A nanobody against hydroxymyristoyl-ACP dehydratase

The starting design was a 126-residue nanobody that lay against hydroxymyristoyl-ACP dehydratase from Pseudomonadota mainly through its third hypervariable loop, CDR3. No binding was measured for this account, and every structure and outcome is a prediction. Residues are numbered sequentially along each chain, without an antibody numbering scheme.

Target sequence: MDDASCGSFLIAADHPCLPGHFPGRPVVPGVVLLDEALALLFATRPGARLGSLRSVRFRLPVLPGQRVEVRQRSGEGAAVQLACRHDDETVLTASVILA

Starting nanobody: DVQLVESGGGLVQAGGSLRLSCAASGFTFSSSYMYWGRQAPGKGREWVSGINPDGSDTAYASSVKGRFTISRDNAKNTLYLQMNNLKPEDTALYYCVKADANLFGYNYGQETDIYWGQGTQVTVSS

Here is the predicted structure of the unmutated complex.
């Protein structure tokens, strides 16, 4: 198995999320999940730079307070496959193309 | 090839203004969602603002709302960020982002590619 943990994160209920609201149901925007996941990925890869992201899929919603595990594995060429999970459910996937 | 080139950064005193530009090429600009993001030294990335393809809908982080204005000129393939009443905490590398989908909305079940520019430095002195 060549996948590896990058760590986990949790979005607090008072996180300053960008505008976009669901009254009575504060869902974490997918872009916030992506930012946290990329921060953890690049912490494991000093000196690496983000080129682009491909096939970013926002699969399941995440609520504040839910812990998200971030995993990486080698993709084809210079790609790194990023997967985010909560309670063993995949919530976000992406192909990270390093610069 | 998607290219995003930011300009307009620099050193400015607190309370001042700057206007950032992002020249876009290699894709149909008028069909894309566009964003500004920033990263301060030693901090995580932060999404600053976004704008839909025809410019009719915009969004802002709470930390910049009322001070920053995103706009686009689809005839010139250019994205803008007007930054007013700048504060030292606005100091960061500012970068332009292109996506195929609305990243700030309820986007579960959607798929997109995302491209970043190299960024332009904004430094706000106290």

The later part of CDR3 ran alongside a target strand, with G109, Q110, T112 and I114 making backbone hydrogen bonds to the stretch from target L53 to F58. Binder E111 formed a salt bridge with target R57. Earlier in the loop, L103 and F104 rested on target V31, while framework residues W47 and W116 extended the nonpolar contact. Each variant was compared with the template, the best design up to that point.

The first variant carried Y108K and was predicted to bind more strongly than the template. The CDR3 tyrosine had lain against target V27, F58, L60 and P61 and hydrogen-bonded to the V28 backbone, whereas lysine only grazed the stretch from F58 to P61. In the framework, R45 reached target L50, and W47 traded its hydrogen bond to target D35 for contacts with C17 and P19. The local losses do not explain the gain, though removing the bulky ring may have let the nanobody settle differently. Y108K became the template.

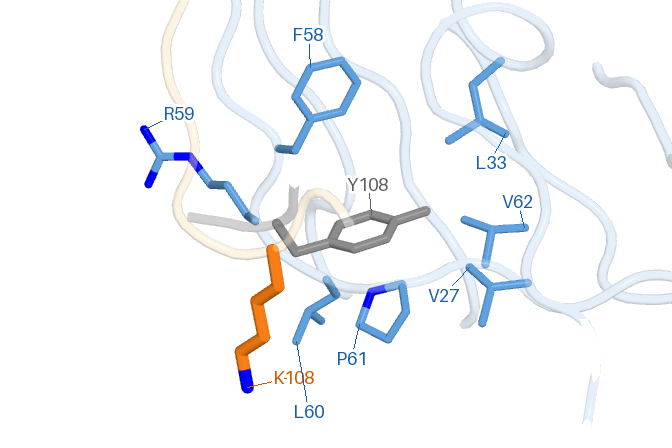
Y108K near target V27, F58, L60 and P61, with the old side chain in gray, the new one in orange and target residues in blue. In every panel, a dashed line is a polar contact in that particular model; the text follows the consensus of the predictions, so the two can differ.

With S32A, predicted binding was about preserved. Neither serine nor alanine at this CDR1 position made lasting contact with the target, so the hydroxyl apparently had little to contribute. Binder W47 lost its contacts with target C17 and P19 at no evident cost, and the template stayed as it was.

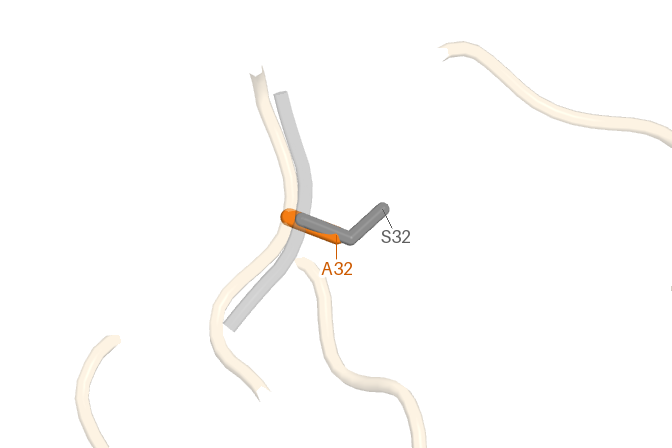
S32A, with no target residue near enough to be drawn.

The Y115R variant was expected to lose affinity. The tyrosine, at the end of CDR3, had rested on target S52 and R54, and arginine instead brought a positive charge close to R54. Lost packing and repulsion probably outweighed a new salt bridge between binder D113 and that same target arginine. The change was dropped.

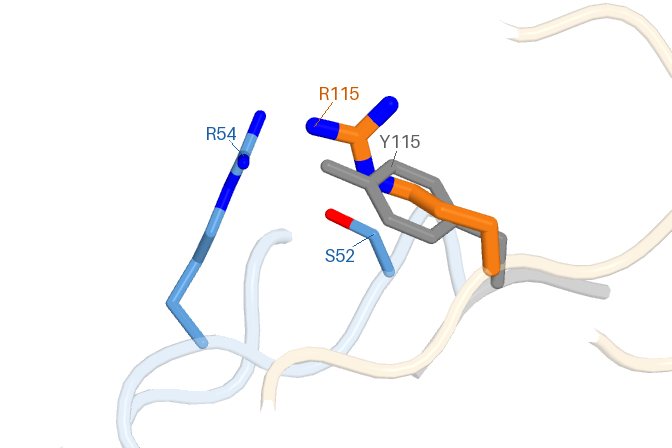
Y115R beside target S52 and R54.

L103H appeared to leave predicted affinity far lower. The CDR3 leucine had touched target V31 and F58 while its backbone hydrogen-bonded to G30 and V31. With histidine, no reliable placement of the nanobody emerged, so its contacts cannot be described. A polar ring is plausibly a poor occupant of this nonpolar site, and leucine was kept.

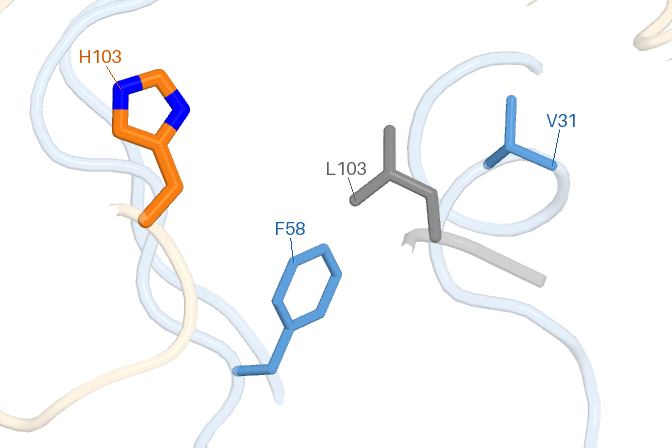
L103H near target V31 and F58, with the variant laid onto the earlier design's pose.

Between the template and G109D, the template was the better predicted binder. Aspartate kept the glycine's backbone hydrogen bond to target F58, and binder Y106 and T112 even added contacts, so the contacts do not account for the loss. Glycine may permit a backbone shape in CDR3 that a residue with a side chain finds costly. It was retained.

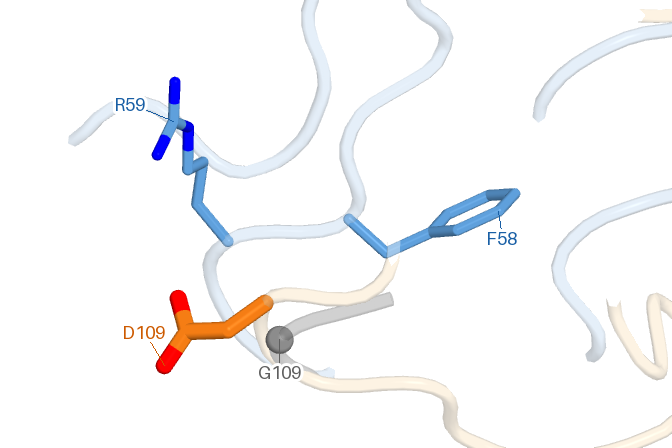
G109D beside target F58 and R59.

A101I gave a nanobody computed to bind more strongly than the template. Alanine at this CDR3 position had made no lasting contact, but the longer isoleucine reached target F58, a favorable meeting of nonpolar groups that probably underlay the gain. Binder F104 also met target H21, and K108 settled against P61, although binder W47 and S62 lost contacts around target P16 to P19. The template now carried Y108K+A101I.

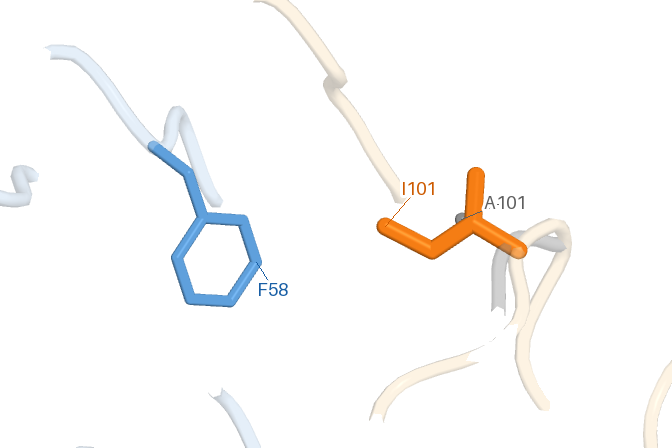
A101I beside target F58.

Under T58V, modelled binding was essentially unchanged. This CDR2 position stayed clear of the target as either threonine or valine, so exchanging a hydroxyl for a methyl group had little to act on. Binder S62 gained a hydrogen bond to the target P16 backbone, and F104 left H21. The change was not adopted.

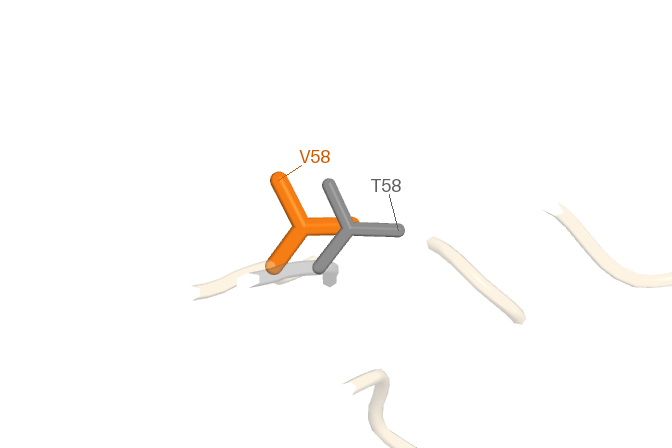
Binder T58V, with no target residue close enough to appear.

The D113Q variant was predicted to lose a great deal of affinity. The CDR3 aspartate had lain against target R54 and hydrogen-bonded to the S55 backbone. Glutamine kept the first contact but lost the bond, and binder N107 lost its own bond to the target G30 backbone. The short acidic side chain seems to have supplied both the right reach and a charge complementary to R54, so it stayed.

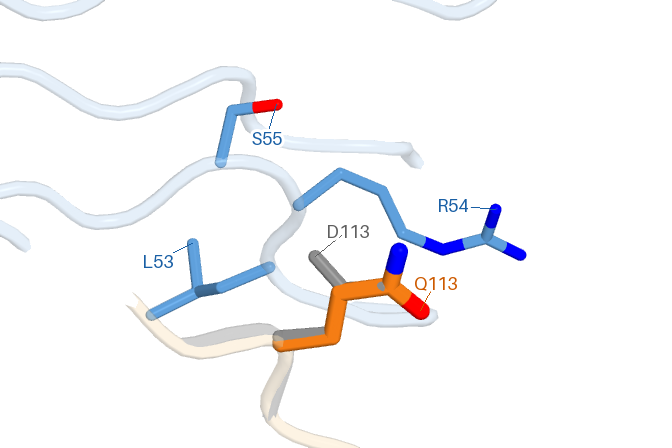
D113Q beside target L53, R54 and S55.

Y106F seemed to leave predicted affinity about where it was. The CDR3 tyrosine had touched target F22, V27 and P61, and phenylalanine held on to V27 and P61, while binder W47 picked up contacts with target C17 and P19. The hydroxyl and the contact with F22 thus looked dispensable, but the template was left unchanged.

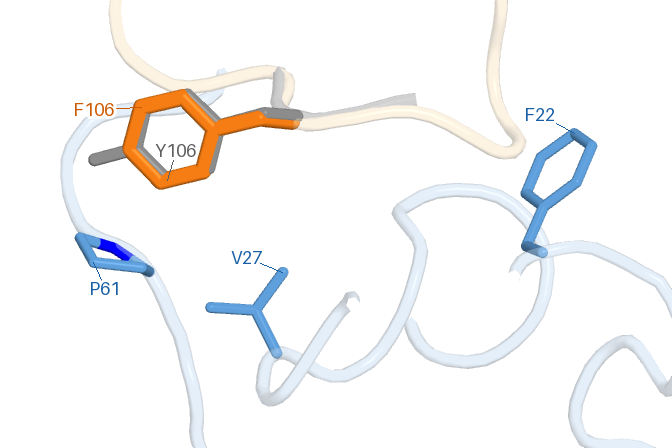
Y106F among target F22, V27 and P61.

Of the template and L103Y, the template was by far the better predicted binder. Tyrosine gave up the leucine's backbone bonds and its contacts with target V31 and F58, merely brushing P29 and G30. The nanobody moved, with binder Y35 now against V31, while F104 left V31 and N107 left G30 and F58. The site apparently could not accommodate the large ring, and the variant was discarded.

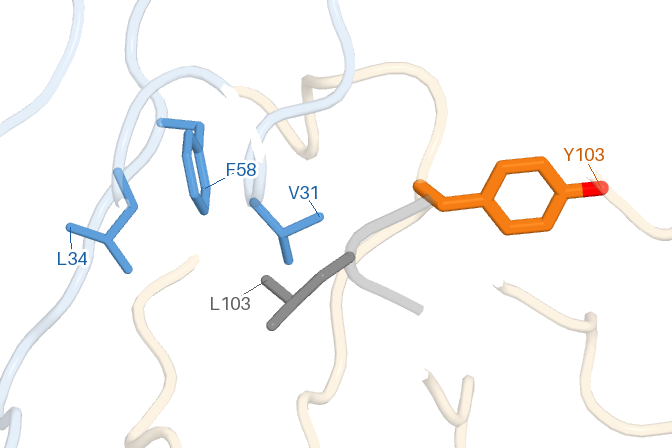
L103Y near target V31, L34 and F58.

The variant with L103F was predicted to bind far more weakly than the template. Phenylalanine likewise only skimmed target P29 and G30, and the nanobody again changed position, pulling binder F104 off target H21 and V31 and binder R45 off target L50. Since this ring is wholly nonpolar, the result suggests that size and shape, beyond polarity, counted against rings here. Leucine remained.

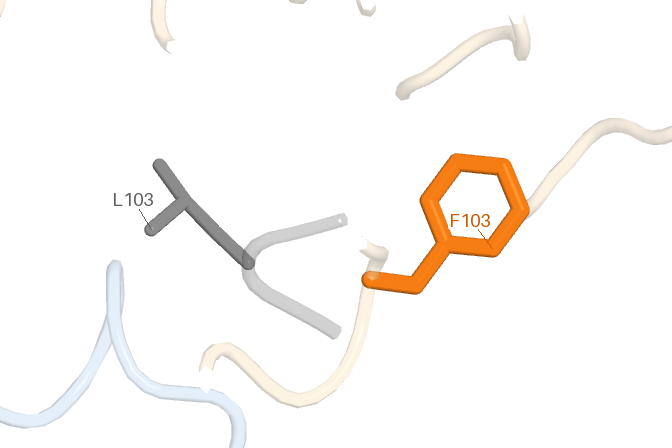
L103F with the old binder laid onto the new pose and no target residue near enough to be drawn.

With T112N, computed binding was greatly diminished. Asparagine kept the threonine's backbone bond to target V56 and added one to S55, yet binder N107 lost hold of target G30 and F58, and K108 left P61. Threonine's branched side chain favors extended backbones, and replacing it may have unsettled the rest of CDR3. The change was not carried forward.

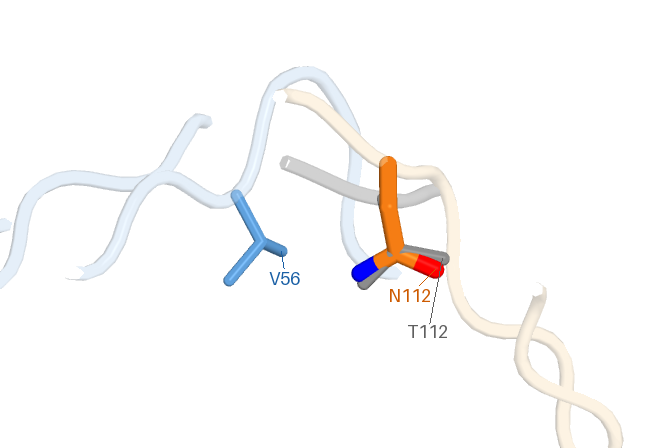
T112N beside target V56.

The F104N variant was expected to keep roughly the template's affinity. The CDR3 phenylalanine had rested on target H21 and V31, whereas asparagine only grazed P29. Binder S62 gained a hydrogen bond to the target P16 backbone, which may have compensated, but the ring seems to have mattered less than its contacts implied. The template stood.

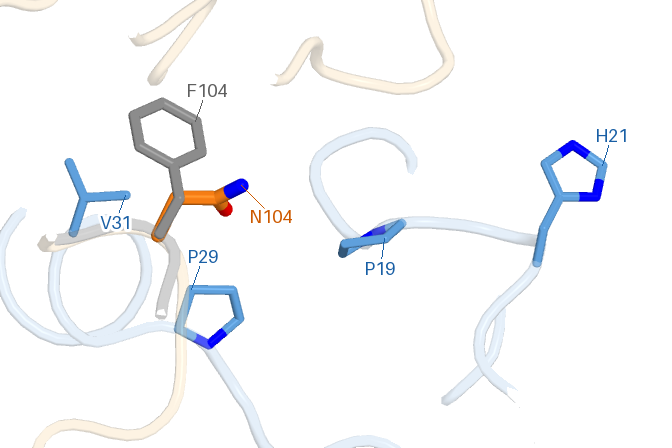
F104N near target P19, H21, P29 and V31.

T112V appeared to leave modelled affinity lower. The backbone bond to target V56 survived, binder W47 gained contacts with target C17 and P19, and F104 left H21, none of which clearly explains the loss. Valine keeps threonine's branched shape and cost less than asparagine, so shape and hydroxyl may both have contributed. Threonine was kept.

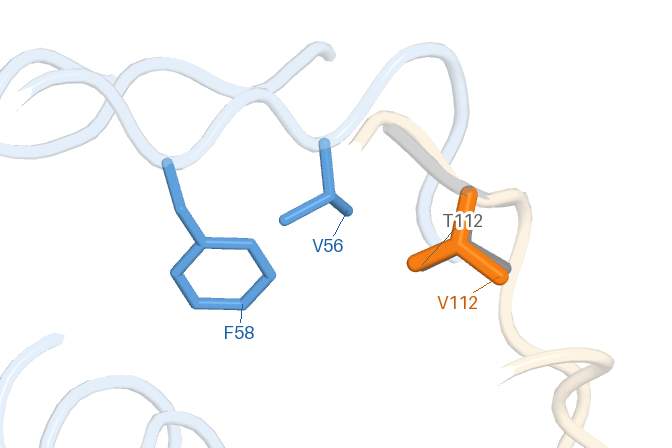
T112V near target V56 and F58.

Between the template and Y115S, the prediction favored the template. Serine lost the tyrosine's contacts with target S52 and R54 and made no lasting ones in return. Because this loss came without any added positive charge, the ring's packing seems to have been valuable in itself, and tyrosine stayed.

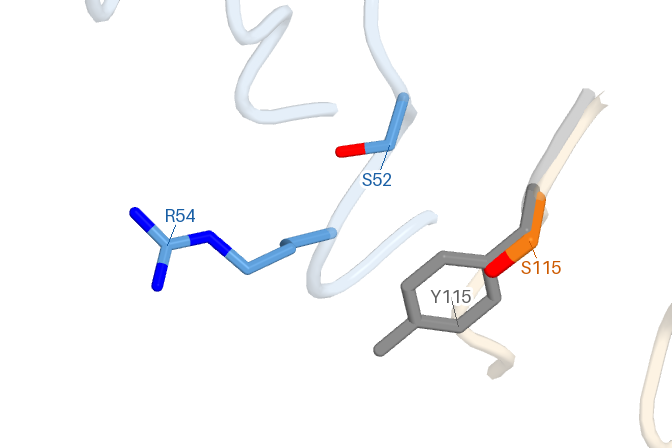
Y115S near target S52 and R54.

G105A produced a nanobody predicted to bind more weakly than the template. Glycine and alanine alike only brushed target F22. Binder W47 gained a contact with target L18 but lost its backbone bond to D35, and F104 left H21. The local contacts offer no explanation, though this part of CDR3 may need glycine's flexibility. The change was set aside.

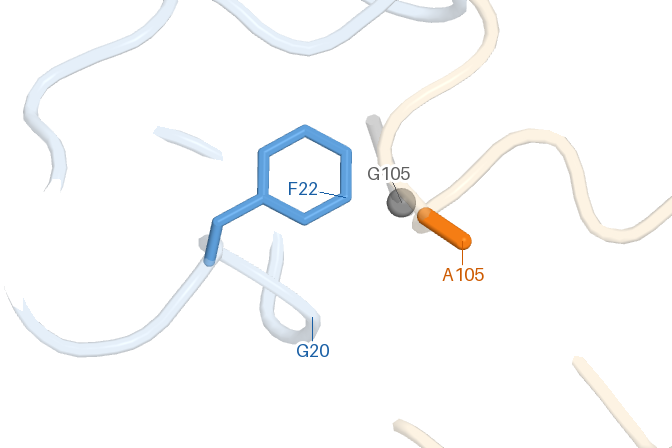
G105A beside target G20 and F22.

With I101S, predicted binding was diminished. The small, polar serine no longer reached target F58, and the contacts of binder F104 with target H21 and binder K108 with target P61 disappeared too. New binder contacts with target C17 did not make up the difference. This largely reversed the effects of A101I, supporting a role for nonpolar reach, and isoleucine was retained.

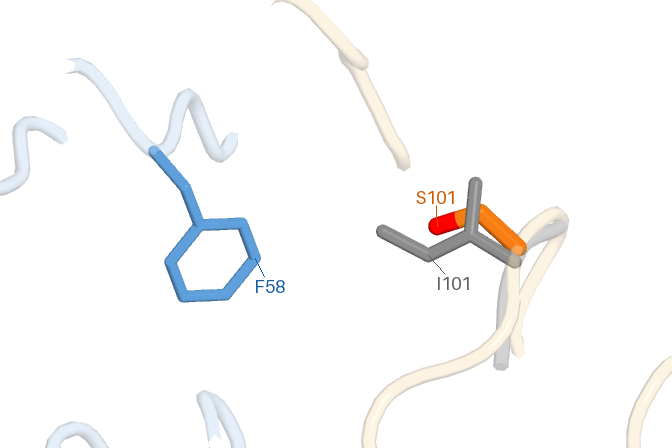
I101S near target F58.

The Y106I variant was computed to lose affinity. Isoleucine touched target V27 but neither F22 nor P61. Since phenylalanine had also given up F22 without evident cost, the likely requirement was a ring broad enough to span V27 and P61. Tyrosine stayed in the template.

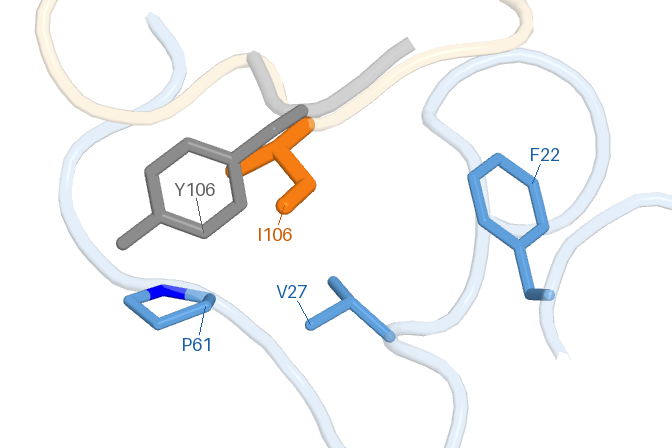
Y106I among target F22, V27 and P61.

L103I seemed to leave predicted affinity lower. Isoleucine kept the contact and backbone bond with target V31 but lost the bond to G30 and the contact with F58. It cost less than the rings had, yet branching closer to the backbone apparently prevented it from bridging V31 and F58 as leucine did. It was not adopted.

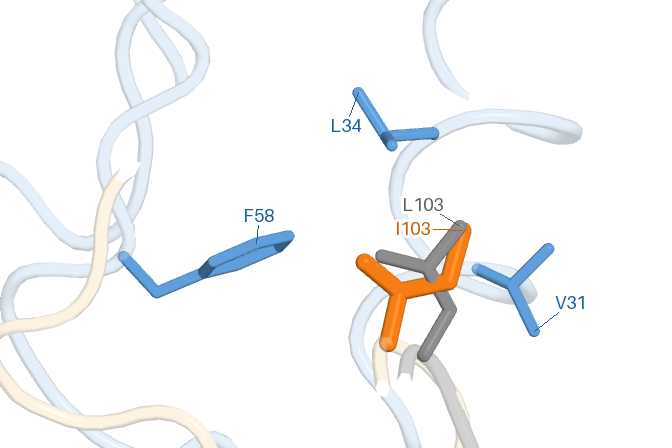
L103I near target V31, L34 and F58.

The best design overall was Y108K+A101I. It was predicted to bind far better than the starting nanobody, and its modelled interface was of moderate confidence.

Final nanobody: DVQLVESGGGLVQAGGSLRLSCAASGFTFSSSYMYWGRQAPGKGREWVSGINPDGSDTAYASSVKGRFTISRDNAKNTLYLQMNNLKPEDTALYYCVKADINLFGYNKGQETDIYWGQGTQVTVSS

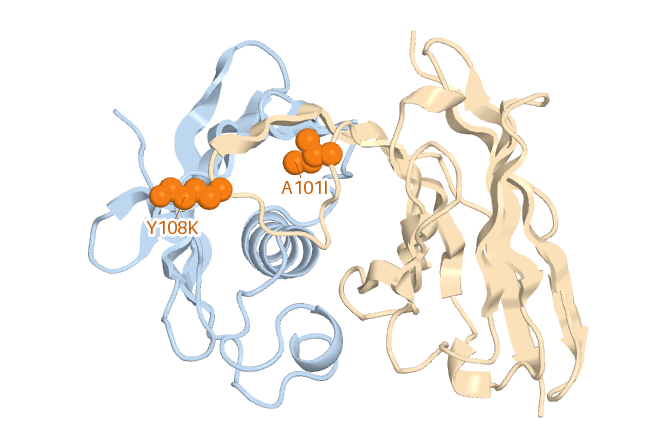
The whole final complex, with the target in pale blue, the binder in pale orange and the side chains that differ from the start as orange spheres.

For this target, the predictions favored a CDR3 that paired with the backbone from L53 to F58 and covered the nonpolar surface at V31 and F58. That surface was best served by leucine at binder position 103 and a sizeable aliphatic side chain such as isoleucine at 101. Position 106 needed an aromatic ring across target V27 and P61, while at 108 lysine did better than tyrosine. Along the strand, the preferred residues were threonine at 112, aspartate at 113 and tyrosine at 115, the last two lying against target R54. The salt bridge from binder E111 to target R57 and the nonpolar contacts of I114 and W116 were present in both the starting and final designs but were never tested.

The predictions argued against rings or isoleucine at binder position 103, serine at 101 or 115, a positive charge beside target R54, and replacing the glycines at 105 and 109. The changes tried at binder positions 32, 58 and 104 made little difference. Added contacts around target P16 to P19 were no reliable sign of stronger predicted binding, which depended more on keeping CDR3 well seated.